# Fitting a minibinder to a Brevundimonas DUF2267 protein

A lone phenylalanine supplies the only aromatic ring at this site on the DUF2267 domain-containing protein from Brevundimonas. It belongs to a surface rich in methionine and leucine, bordered by lysines and aspartates.

Target sequence: MSPQTQPTLTFDTLIARAAEAVDLTPGQVRAALTGALGLLDKHADRGPLADLYAALPGAEHAAGSPEARPRGGGLFGGLMKSAGGVSGAAIADAMGALDGMKRIGVDKDDLKRLLPVAREQVTQATGQDLLGDVIRTVPGVGPMLGG

Starting binder, 94 residues: DKDYKKIIELMREVEKDFRKYLPKSDLEDVEKILKEAKNVDKKDKPFLVLDAFYILYLVAKSLNEKADSKEKKDLKEKAKKYLKRAVEIYKKLN

All structures and binding outcomes here are computed, not measured. Each design mutates the template, meaning the best binder so far. Residues belong to the binder unless marked as the target's.

## 1. Y90→S

Q: Y90, in helix 4, touches target G140 and M144 and hydrogen-bonds to that glycine's backbone. What happens to binding with Y90→S?

A: Predicted binding stays level, so the template stands. Serine makes no steady contact, while F53 gains target M144. Such small shifts may offset the missing ring.

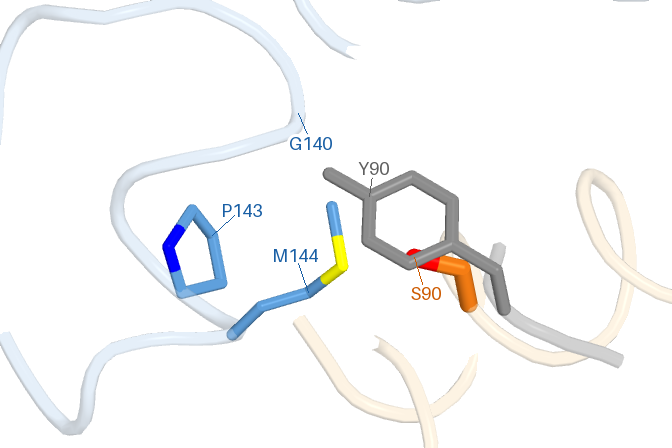
Y90→S near target G140, P143 and M144, with the old side chain gray, the new one orange and target residues blue. In every panel, a dashed line is a polar contact in that particular model; a bond that most other predictions lack is treated as absent in the text.

## 2. L50→F and Y57→S

Q: In helix 3, L50 meets target M144 and L145. Y57 lies against target F76, M95, G96 and D99, hydrogen-bonding to the last. Do L50→F and Y57→S damage binding?

A: They don't; modelled binding is stable, and the template stays. F50 touches target M95 and M144, while S57 keeps only target F76. One ring may compensate for the other, but neither mutation is tested alone.

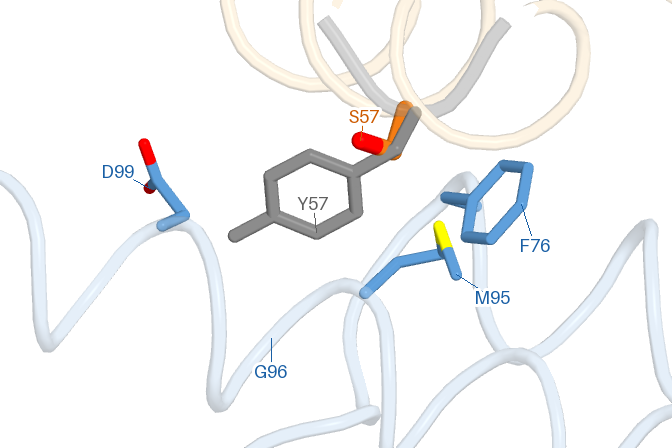
Y57→S beside target F76, M95, G96 and D99.

## 3. A86→V, V87→I and Y90→S

Q: In helix 4, A86 has no steady partner, V87 touches target A83 and G84, and Y90 meets target G140 and M144. Is a design with A86→V, V87→I and Y90→S tighter or looser?

A: Neither; predicted affinity is close to the template's, so nothing is kept. I87 touches target M80 and A83, while V86 and S90 make no lasting contact. The tyrosine again looks dispensable.

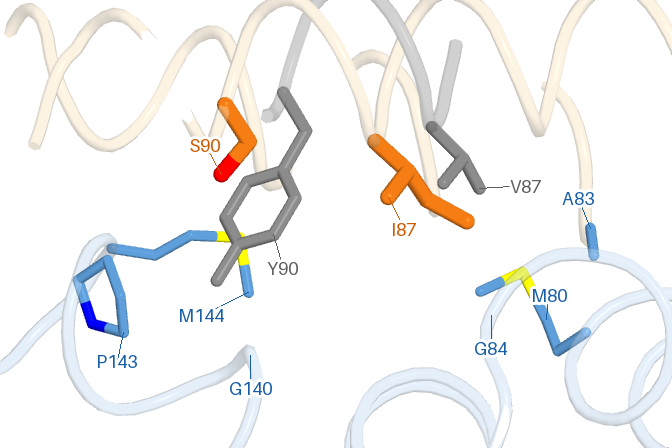
V87→I and Y90→S with target M80, A83, G140 and M144.

## 4. E28→K, D44→E and V87→I

Q: E28 in helix 2 lacks a steady contact, loop residue D44 pairs with target K112, and V87 meets target A83 and G84. What do E28→K, D44→E and V87→I do to binding?

A: Computed binding holds level, leaving the template unchanged. E44 keeps the salt bridge, I87 again reaches target M80 and A83, and K28 finds no partner. Preserving the chemistry at both contacting positions probably explains the tie.

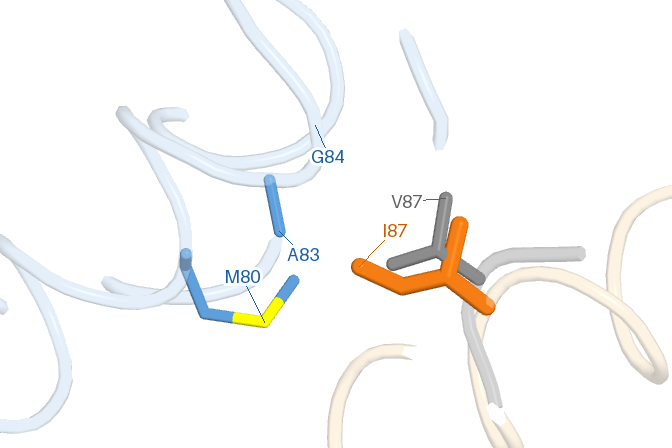
V87→I beside target M80, A83 and G84.

## 5. D51→F, F53→Y and A60→L

Q: Along helix 3, D51 forms a salt bridge with target K108, F53 touches target M80, I91 and M95, and A60 meets target L75 and F76. Do D51→F, F53→Y and A60→L damage binding?

A: They do; predicted binding suffers badly, and the design is dropped. Its position on the target is too uncertain to read contacts from. A hydroxyl among oily residues, crowding at position 60 or a ring replacing a charge could each contribute.

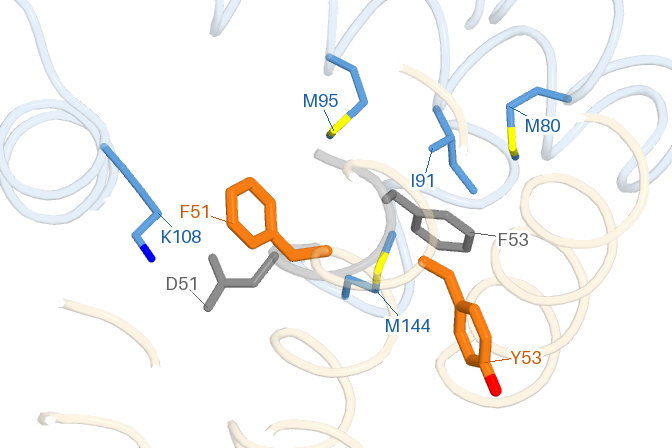
F53→Y and D51→F laid onto the template's pose, near target M80, I91, M95 and K108.

## 6. A60→Y and L63→Q

Q: A60 rests against target L75 and F76, while L63, a turn further along, only grazes that leucine. Do A60→Y and L63→Q make a tighter or looser binder?

A: Far looser, by prediction, so the template stays. No reliable bound arrangement emerges. Tyrosine may be too bulky for alanine's space, as leucine may be in design 5, though neither is isolated.

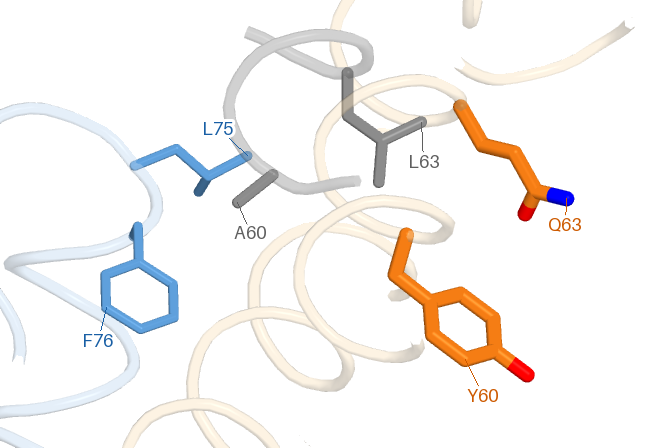
A60→Y and L63→Q laid onto the template's pose, beside target L75 and F76.

## 7. F47→W and D51→N

Q: Early in helix 3, F47 touches target K112 and L145, and D51 pairs with target K108. What happens to binding with F47→W and D51→N?

A: Predicted binding improves, and this becomes the template. W47 lies against target K108 and K112, while N51 just brushes the former. Y54 also gains target K108, and P46 and F53 reach target M144 as V49 leaves it. Tryptophan's broad ring may suit the lysines' hydrocarbon stems, though either mutation could be responsible.

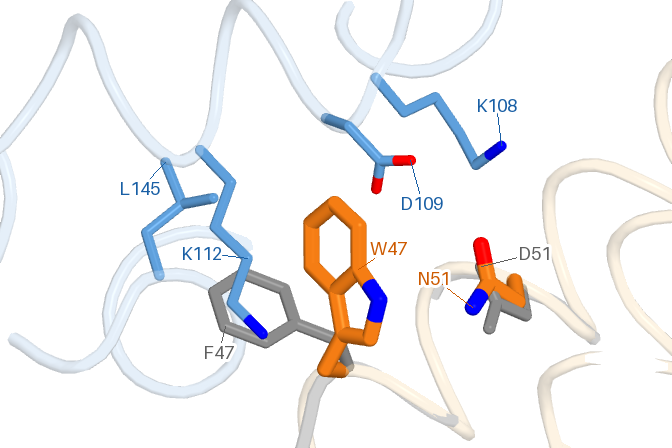
F47→W and D51→N with target K108, D109, K112 and L145.

## 8. L83→I

Q: L83, in helix 4, nestles against target F76, L79 and M80. Does L83→I damage binding?

A: It doesn't; modelled binding improves, and I83 joins the template. It keeps the same partners, while L50 picks up target L145. Isoleucine branches nearer the backbone and may fit more snugly, but the contacts explain little.

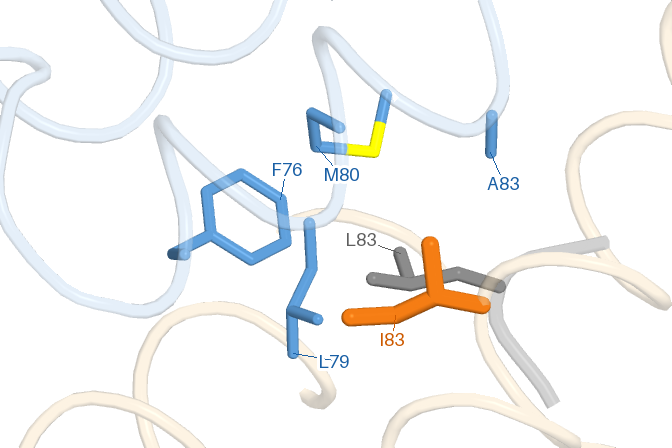
L83→I among target F76, L79, M80 and A83.

## 9. N64→E

Q: N64, late in helix 3, touches target L75. Is the N64→E design tighter or looser than the template?

A: Neither; expected affinity is about equal, and the mutation is set aside. E64 adds target G74 and a hydrogen bond to the backbone of target L75. Competition from water may cancel that bond's value.

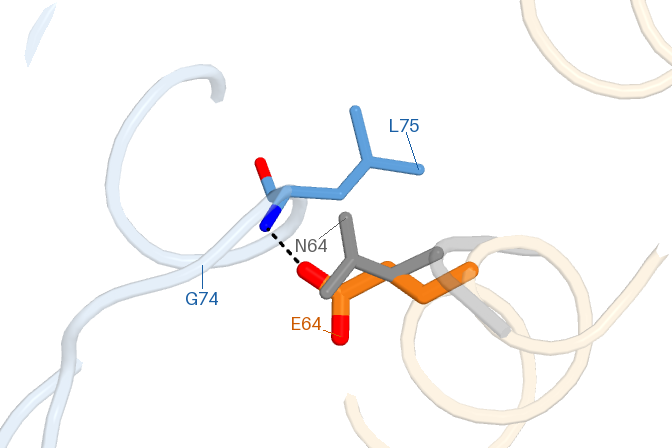
N64→E beside target G74 and L75.

## 10. Y90→L

Q: Y90 now touches target I91, G140 and M144, hydrogen-bonding to the backbones of the latter two. What does Y90→L do to binding?

A: Predicted binding stays level, and the template holds. L90 keeps target G140 and M144 without the hydrogen bonds, and L93 gains target P143. Those bonds appear to add little.

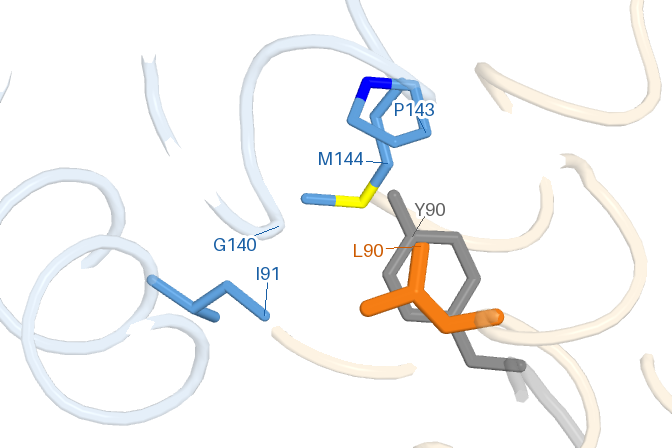
Y90→L near target I91, G140, P143 and M144.

## 11. L50→H

Q: L50 sits among target L98, M144 and L145. Does L50→H damage binding?

A: It does; computed binding suffers, so leucine stays. H50 shifts to target M95, P143 and M144 and hydrogen-bonds to the backbone of target G140, while Y90 loses target M144. A polar ring probably suits this oily patch poorly, whereas nonpolar phenylalanine is tolerated in design 2.

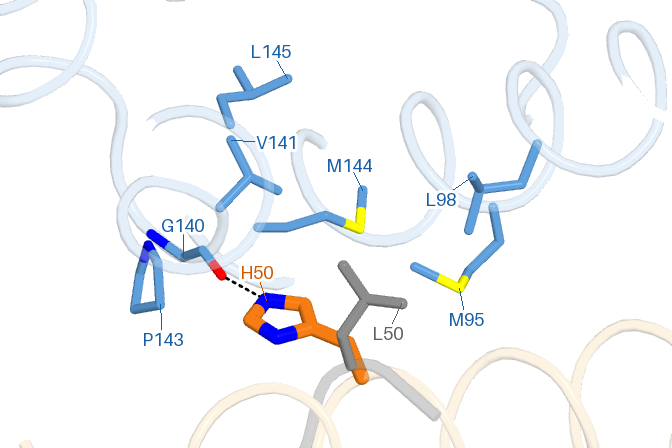
L50→H among target M95, L98, G140, P143, M144 and L145.

## 12. W47→R, A60→N and Y90→T

Q: W47 leans on target K112, A60 on target L75 and F76, and Y90 on target I91, G140 and M144. Do W47→R, A60→N and Y90→T tighten or loosen binding?

A: Predicted binding is much looser, and none is kept. R47 puts a positive charge near target K112, N60 retains only target F76, and T90 has no steady partner. Repulsion and lost nonpolar contact near position 60 are plausible causes, since position 90 tolerates serine in earlier designs.

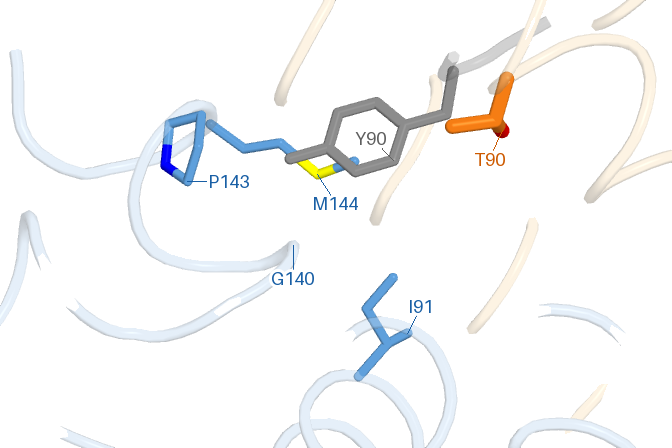
Y90→T near target I91, G140, P143 and M144.

## 13. P46→N and N64→E

Q: Toward opposite ends of helix 3, P46 touches target M144 and N64 touches target L75. What happens with P46→N and N64→E?

A: Modelled binding stays level, so the template remains. N46 hydrogen-bonds to the backbone of target P143, and E64 meets target G74 and L75. Losses may balance these gains: L50 leaves target L145, and Y90 drops its hydrogen bond to target M144.

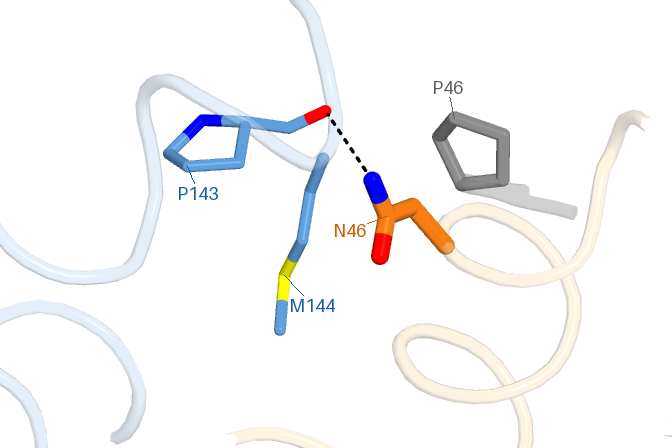
P46→N beside target P143 and M144.

## 14. N64→E, V87→L and Y90→L

Q: N64 touches target L75, V87 meets target M80 and A83, and Y90 contacts target I91, G140 and M144. Do N64→E, V87→L and Y90→L damage binding?

A: They don't; predicted binding improves, giving a new template. E64 touches target G74 and hydrogen-bonds to the backbone of target L75. L87 meets target A83, and L90 covers target G140, P143 and M144. K80 gains a hydrogen bond to target S82, K84 reaches target A83, and L93 replaces N94 against target P143, while D26 loses a salt bridge to target K102.

N64→E and Y90→L are each neutral alone, so the gain may come from V87→L or from the combination reseating helix 4.

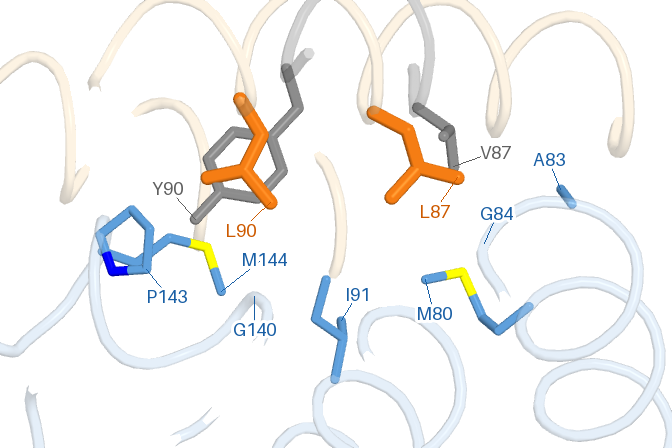
Y90→L and V87→L with target M80, A83, G140, P143 and M144.

## 15. E28→K and E77→K

Q: Neither E28 in helix 2 nor E77 in helix 4 steadily contacts the target. Is a design with E28→K and E77→K tighter or looser?

A: Neither; predicted affinity roughly matches the template, which stays. The lysines find no partners, probably lying too far from the target to matter.

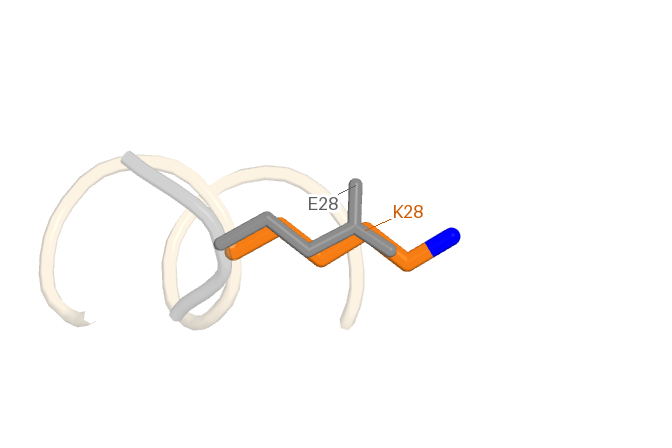
E28→K, with no target residue close enough to draw.

## What the target wants

Design 14 is the best overall, with far better predicted binding than the start. It carries F47→W, D51→N, N64→E, L83→I, V87→L and Y90→L.

Final binder: DKDYKKIIELMREVEKDFRKYLPKSDLEDVEKILKEAKNVDKKDKPWLVLNAFYILYLVAKSLEEKADSKEKKDLKEKAKKYIKRALEILKKLN

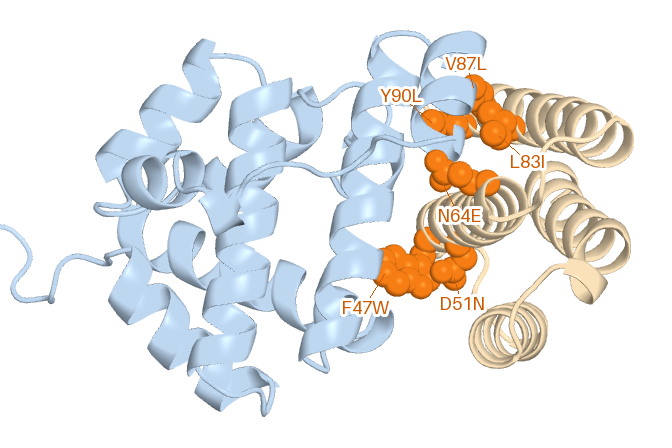
The final complex, with the target pale blue, the binder pale orange and side chains that differ from the start as orange spheres.

The predictions favor a largely nonpolar face on helices 3 and 4. L50, F53 and Y54 cover the region around target M95, L98 and M144, while isoleucine is preferred to leucine at position 83, against target F76, L79 and M80. Y57 contacts the target broadly, though it can be replaced alongside L50→F.

Near target K108 and K112, the favored pair is tryptophan at 47 with asparagine at 51. Leucines at 87 and 90 are favored together with glutamate at 64. At the rim, D29, K32, D44 and K61 meet opposite charges on target K102, D109, K112 and D99, respectively, though their individual worth is untested.

The predictions argue against a polar ring at position 50 and, less certainly because those mutations come in groups, against positive charge at 47 or anything larger than alanine at 60. Extra hydrogen bonds and distant charge reversals bring no predicted gain by themselves.